Designing a nanobody against a bacterial nucleotidyltransferase domain protein

The target is a bacterial protein containing a nucleotidyltransferase domain. The site spans its N-terminal loop and two largely helical stretches, with nonpolar and charged side chains close together. All structures and outcomes here are model predictions, untested by experiment.

Target sequence: MKAHLPAYPLYGPELPASIADLVRLGVFLSDPDRVLLFGSQARGSAAPWSDWDLAFVGIRDRGGFTRLRIDVEEEPITLRDVDLVPFEEAGAGLQEEILRDGVVLYEK

Starting nanobody: QVQLQESGGGSVQAGGSLTLSCAASGYISEKAWIGWFRQAPGKENEGVAAITAEDGGATYADSVKGRFTISRDNAKDTVYLRMNSLKPEDTAIYYCASLSFSSGSLSVKSYWGQGTQVTVSS

Backbone model:
Amino acid sequence: MKAHLPAYPLYGPELPASIADLVRLGVFLSDPDRVLLFGSQARGSAAPWSDWDLAFVGIRDRGGFTRLRIDVEEEPITLRDVDLVPFEEAGAGLQEEILRDGVVLYEK
Amino acid sequence: QVQLQESGGGSVQAGGSLTLSCAASGYISEKAWIGWFRQAPGKENEGVAAITAEDGGATYADSVKGRFTISRDNAKDTVYLRMNSLKPEDTAIYYCASLSFSSGSLSVKSYWGQGTQVTVSS
């Protein structure tokens, strides 16, 4: 019997296994309405090493989200690999970018 | 490296209670979440509850809120799931897991127990 994270259905483009696992962990821990991919990965303009920008909309478990975000912020000093954005706390410009470019990965 | 052993499963009538235990051995990071997951026949694995090793913050699936309580005994490295008001829909194999995210490797690290059966009869 093999251990695995809950297989929440994910939409949108195929993700690297590590990113898909992170999204599923985030969904479990934060109980959001939606998770969207945005930024260069969503636009299809990303280099292979580009950051992964993930917006969490309608977070119901803020403690779980905040703890996960802290863990992610321990990125290597020279590069930021993943950004977890709480949509409702983002500035208007970033919200507009997310809504314009965003690809829904998860919806409750 | 990390080993997790579930116990406390069994059969109970609807409305009854059970408490599951998860004994951990080996090193568990203070950043890790320790949680309970379940898989009913023919269904996908589902998250039930999790508790952080560092500060004891807990999260629950909507389907168990108000009925299940996760807790941790820091002295024994044991995590408990107290299940009250059990329903036939709670019937599943319950797995304990330790979950953490490593930003350096951009990966979720997980360790899983073997599972314990819970059966709730109507």
């Amino acid at each position: 019997m093999k251990a695995h994270l809950p297989a929440y259905p994910l939409y949108g483009p195929e993700l690297p296994a590590s990113i898909a696992d992170l999204v599923r962990l985030g969904v479990f821990l934060s109980d959001p309405d939606r998770v969207l991919l945005f930024g260069s990965q969503a636009r299809g303009s990303a280099a292979p090493w580009s950051d992964w920008d993930l917006a969490f909309v309608g977070i119901r478990d803020r403690g779980g989200f905040t703890r996960l975000r802290i863990d992610v912020e321990e990125e290597p000093i020279t590069l930021r690999d993943v950004d977890l954005v709480p949509f409702e706390e983002a500035g208007a410009g970033l919200q507009e970018e997310i809504l314009r470019d965003g690809v829904v990965l998860y919806e409750k | 490296q990390v080993q997790l052993q579930e116990s406390g499963g069994g059969s109970v009538q609807a409305g009854g209670s059970l408490t599951l235990s998860c004994a951990a051995s080996g090193y568990i990071s203070e950043k890790a979440w320790i949680g309970w997951f379940r898989q009913a026949p023919g269904k996908e694995n589902e998250g039930v509850a999790a508790i952080t090793a560092e500060d004891g913050g807990a999260t629950y699936a909507d389907s168990v809120k108000g009925r299940f309580t996760i807790s941790r005994d820091n002295a024994k490295d044991t995590v408990y799931l107290r299940m009250n008001s059990l329903k036939p829909e709670d019937t599943a194999i319950y797995y304990c897991a330790s979950l953490s995210f490593s930003s350096g490797s951009l990966s979720v690290k997980s360790y899983w127990g073997q599972g314990t059966q819970v059966t709730v009869s109507s």

Residues are numbered sequentially along each chain, with no antibody scheme. Every swap is in the nanobody, and each step is built on and compared with the current lead, initially the starting design.

1. What do E30->K in CDR1 and T52->F in CDR2 do? Predicted binding is much stronger, and this becomes the current lead. Position 30 has no steady contact before or after. Unlike the threonine, F52 lies against target R67, as does the nanobody's D55 now. An aromatic ring suits arginine's flat, charged end, which may explain the gain, though neither swap is tried alone.

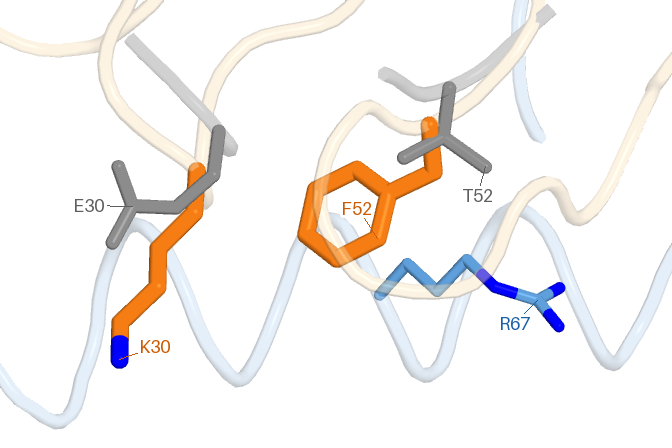
T52->F and E30->K with target R67; in the close-ups, old side chains are gray, new ones orange and target residues blue. Here and below, any dashes link polar atoms that lie close in one sampled model; the text goes by what most predictions agree on, which may be fewer bonds.

2. How about F52->D with L99->I in CDR3? The calculation disfavors the pair. D52 forms a salt bridge with target R67, but the ring is gone and the nanobody's D55 loses its own bridge and packing there. I99 keeps target L5 and adds L25. The new bridge may merely replace the old one.

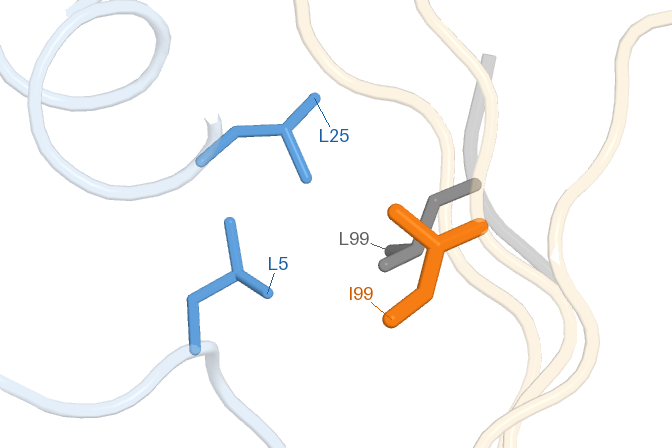
L99->I with target L5 and L25.

3. Do S105->Y and L106->V in CDR3 change anything? The variant is expected to be a weaker binder. Position 105 stays off the target, while V106 keeps the backbone hydrogen bond to target S18 and packs against I19 and V82. These contacts do not explain the drop.

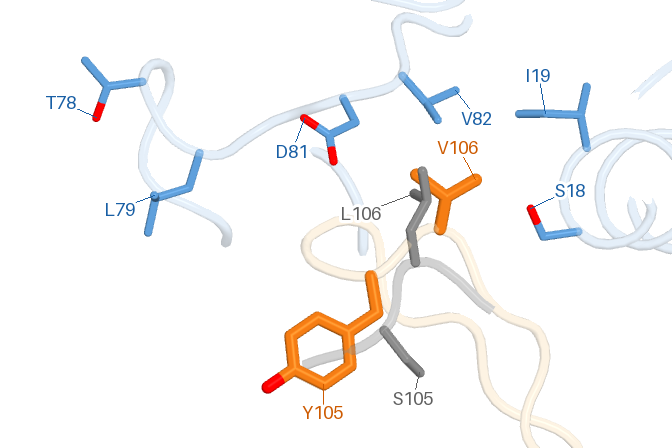
L106->V and S105->Y with target S18, I19, D81 and V82.

4. What follows from T59->W in CDR2 and F101->D in CDR3? The design is far less likely to bind, by the model, which finds no reliable placement. T59 had hydrogen-bonded to target D61 and the L29 backbone, and F101 had rested on target L22 and V72. Tryptophan may be too bulky for the first spot, and aspartate too polar for the second.

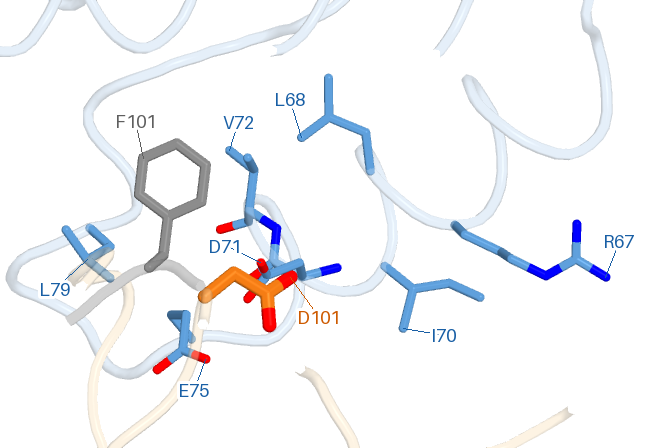
F101->D, laid onto the earlier design's pose, with target L68, D71 and V72.

5. And D55->N in CDR2 with V108->P in CDR3? Predicted binding is much weaker, and the pose becomes uncertain. Asparagine lacks the charge that paired D55 with target R67. V108 had covered target L5, D21 and L25, and proline could distort that part of the loop. Either could be responsible.

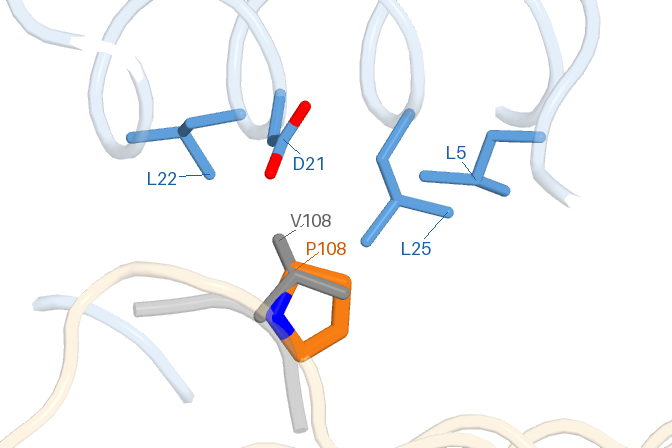
V108->P with target L5, D21, L22 and L25.

6. Where do F101->L and L106->G, both in CDR3, take the design? They are strongly disfavored by the calculation. L101 touches target D71 and V72 but loses L22 and the backbone hydrogen bond to D71. The backbone at 106 bonds to target T78 instead of S18. A smaller side chain and a flexible glycine may let the loop shift.

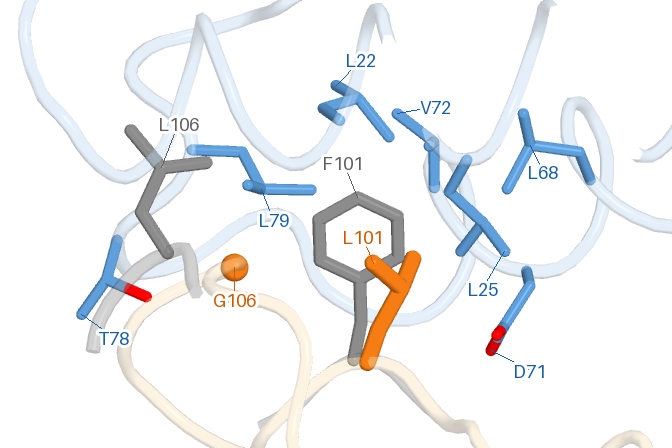
F101->L and L106->G with target L22, D71, V72 and T78.

7. What does L99->K in CDR3 do alone? A much weaker binder is expected, and the model cannot place it with confidence. L99 had rested against target L5. Lysine probably brings a charge into a nonpolar spot where shedding its water is costly.

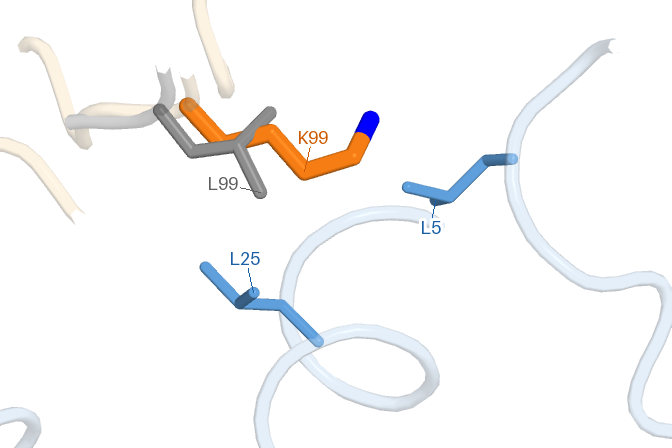
L99->K with target L5 and L25.

8. What does K31->R in CDR1 do alone? The calculation favors it, making it the current lead. Arginine keeps the salt bridge to target E74 and packs against that residue, where lysine packed against target I70. Its broader end may fit the glutamate better. Framework residues E44 and N45 also gain contacts with target A7.

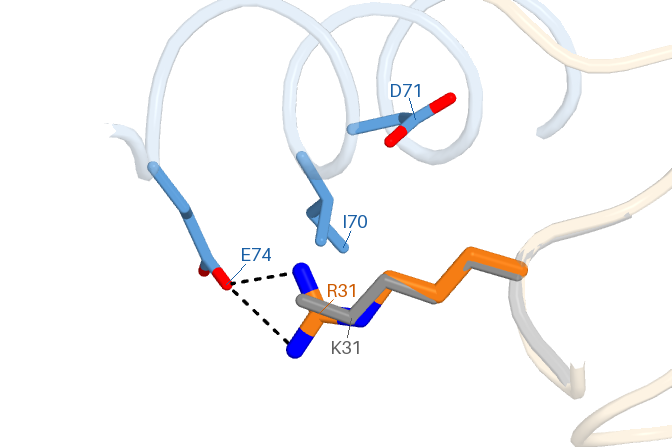
K31->R with target I70, D71 and E74.

9. How do R31->K and W33->V in CDR1 fare? Predicted binding is weaker. K31 still bridges to target E74, but the previous step's gains at target A7 vanish. W33 had spanned target L29, G64 and R67, whereas valine reaches only L29, with the nanobody's F52 now also touching L29 and G64. The return to lysine could itself account for the decline, so valine's share is unclear.

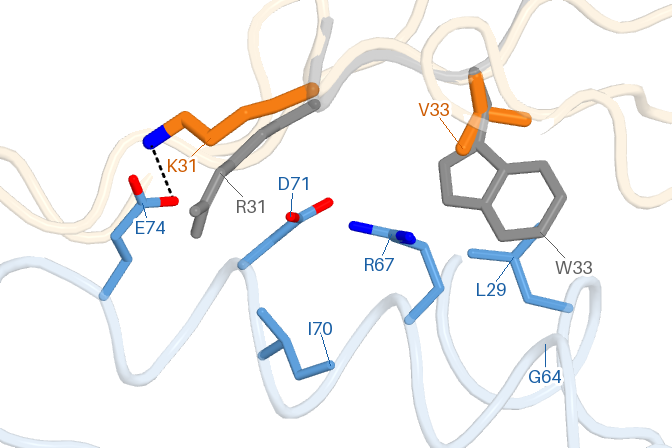
R31->K and W33->V with target L29, G64, R67 and E74.

10. What about D55->R in CDR2 and S103->A in CDR3? By the model, the variant is less likely to bind. R55 makes no lasting contact, plausibly repelled by target R67, the aspartate's former partner. A103 still touches target E75 but lacks the hydroxyl that bonded to the target's V72 backbone. Both losses may matter.

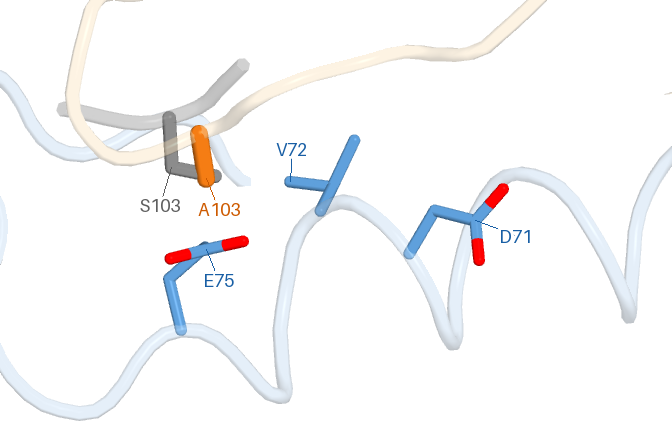
S103->A with target D71, V72 and E75.

11. What comes of R31->Y in CDR1 and S100->F in CDR3? This is expected to be a stronger binder and becomes the current lead. Y31 gives up the salt bridge but lies across target I70, D71 and E74, while F100 only grazes D71, as serine did. The framework contacts with target A7 disappear. Broad ring packing may outweigh these losses, although F100 could also contribute.

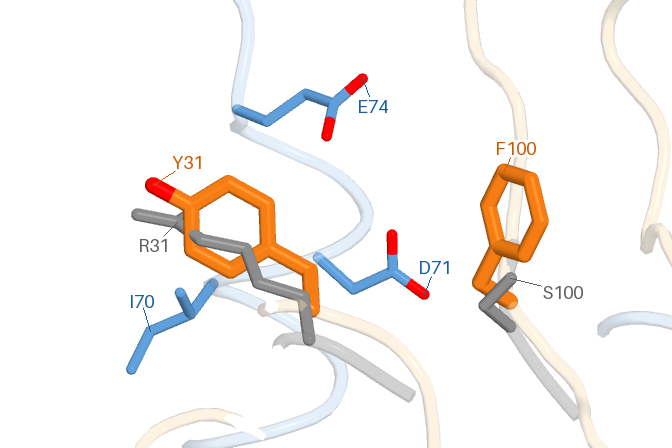
R31->Y and S100->F with target I70, D71 and E74.

12. How does W33->F in CDR1 combine with F101->I in CDR3? The calculation strongly disfavors the combination. F33 retains target L29 and R67 but misses G64. I101 touches target L22 and D71, losing V72, V82 and the backbone hydrogen bond. Both side chains shrink, and either may leave a gap.

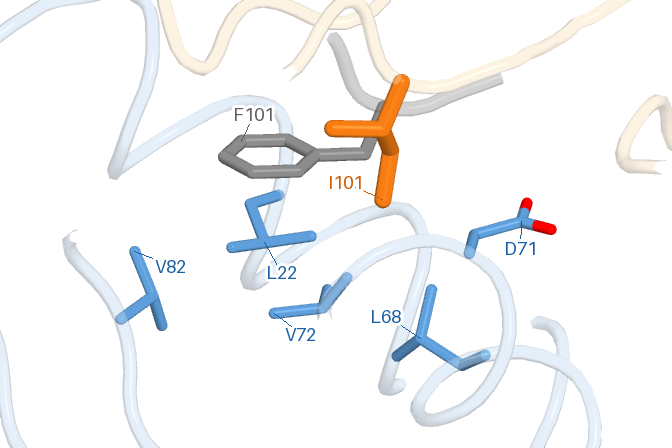
F101->I with target L22, D71, V72 and V82.

13. What if F101->I comes with A58->T in CDR2? Predicted binding is much weaker. T58 just brushes target D61, where alanine had no steady contact. I101 reaches target L22, D71 and V72, but not V82, and the backbone bond is again missing. Suspicion falls on the swap shared with the previous step.

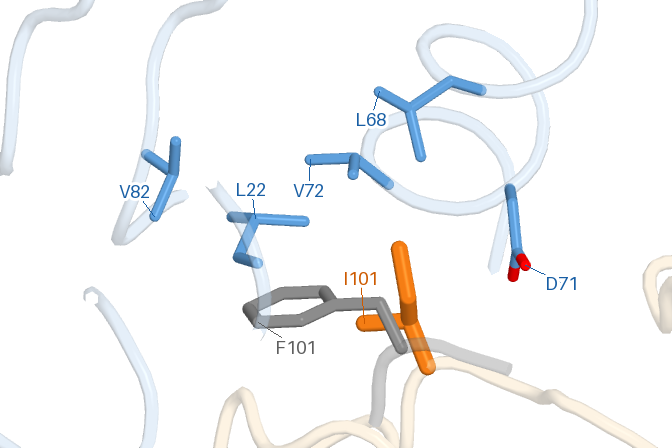
F101->I with target L22, L68, D71, V72 and V82.

14. And if F101->I comes with Y31->R in CDR1? The model rates binding far less likely. R31 forms salt bridges with target D71 and E75, replacing tyrosine's spread over I70, D71 and E74. I101 only skims the target, and the nanobody's L106 loses its bond to target S18. The added charge pairs apparently cannot compensate.

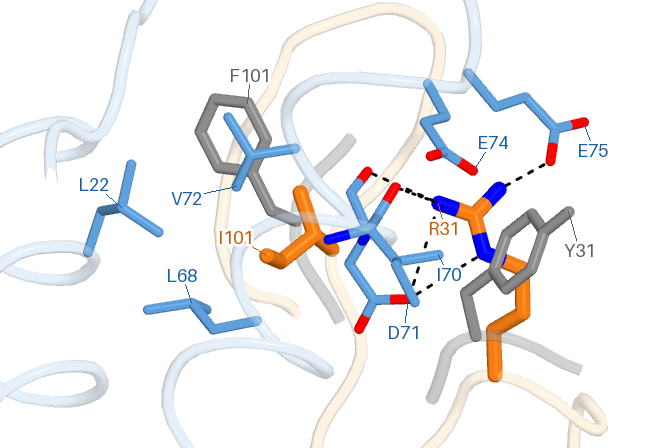
Y31->R and F101->I with target L22, D71, V72, E74 and E75.

15. What happens with Y31->R and S107->A in CDR3? A much weaker binder is expected. R31 packs only against target D71, with no salt bridge, and the nanobody's F101 loses its backbone bond to that residue. Position 107 grazes target S18 either way. Losing tyrosine's coverage may contribute, but the contacts do not clearly explain so large a fall.

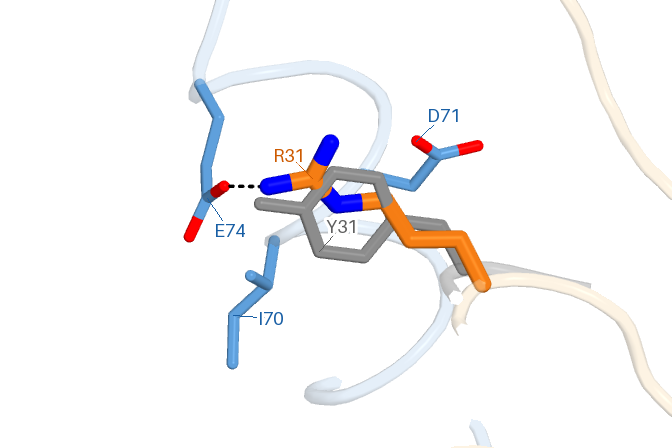
Y31->R with target I70, D71 and E74.

16. How does Y31->R pair with W33->F within CDR1? The pair is disfavored by the calculation. R31 bridges to target E75 and bonds to the D71 backbone, but leaves I70 and E74. F33 keeps target L29 and R67, trading G64 for L68 and D71. The new contacts seem a poorer fit, though the two effects cannot be separated.

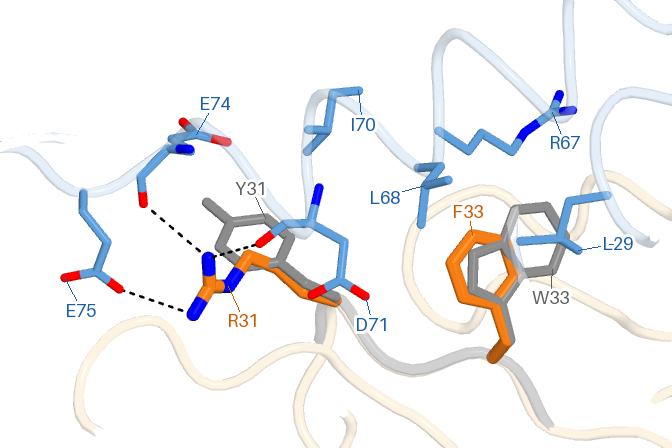
Y31->R and W33->F with target L29, R67, L68, D71 and E75.

17. What do F52->W and E54->N in CDR2 bring? Predicted binding is weaker. W52 stays on target R67 and reaches I70, which the nanobody's E54 had lightly touched; N54 has no steady contact. The nanobody's D55 stops packing against R67. The larger ring may crowd it, or the lost negative charge may matter.

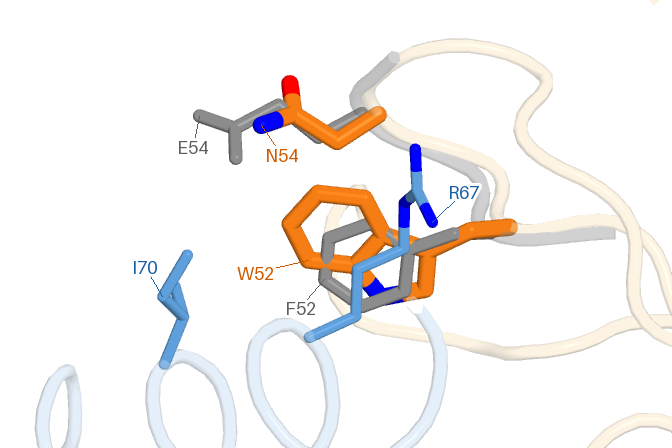
F52->W and E54->N with target R67 and I70.

18. What does F101->I do by itself? The design is far less likely to bind, by the model. I101 keeps target L22 and V72 and the backbone bond to D71, but loses V82, and the nanobody's V108 slips off L22. Branched isoleucine probably cannot fill this hydrophobic patch as the flat ring does. This swap could be enough to explain steps 12 to 14.

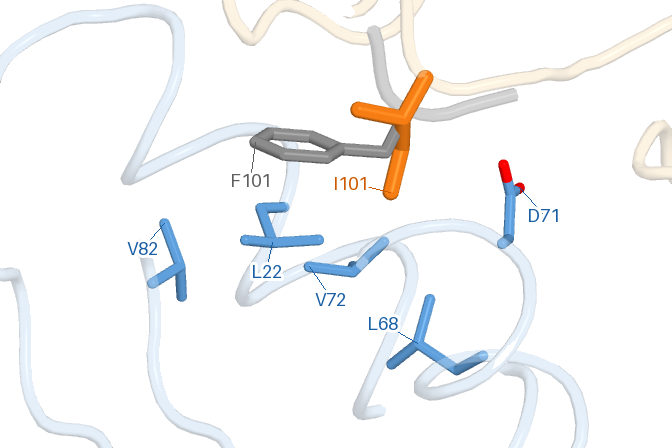
F101->I with target L22, L68, D71, V72 and V82.

The best design is the one from step 11, which differs from the start by E30->K, K31->Y, T52->F and S100->F. Its predicted binding is much stronger than the start's, and its interface is modelled with moderate confidence.

Final nanobody: QVQLQESGGGSVQAGGSLTLSCAASGYISKYAWIGWFRQAPGKENEGVAAIFAEDGGATYADSVKGRFTISRDNAKDTVYLRMNSLKPEDTAIYYCASLFFSSGSLSVKSYWGQGTQVTVSS

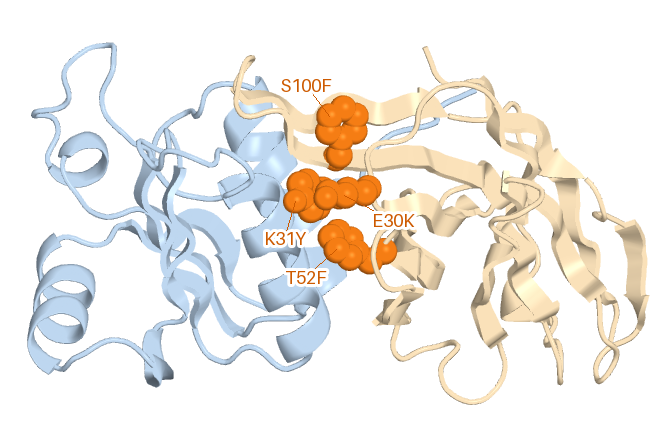
The whole final complex, with the target pale blue, the nanobody pale orange and side chains that differ from the start as orange spheres.

What does this target want from a binder? The predictions favor nonpolar CDR3 side chains against its hydrophobic surface. The clearest cases are phenylalanine at 101, on target L22, V72 and V82, and an uncharged residue such as leucine at 99, on target L5. V108 covers target L22 and L25, and the L106 backbone bonds to target S18. The framework's F37, Y95 and W112 pack along the target's N-terminal loop, though no step tests them.

In CDR1 and CDR2, the predictions favor aromatic rings: Y31 across target I70, D71 and E74, and W33 and F52 against target R67, with an acidic D55 to pair with that arginine. A small, polar T59 bonds to target D61. These preferences rest on paired swaps and are less certain.

The calculations argue most firmly against isoleucine at 101 and lysine at 99. They also caution against other small side chains at 101, shrinking 33, removing the negative charge at 55, putting glycine at 106 or proline at 108, and trading ring packing for a salt bridge.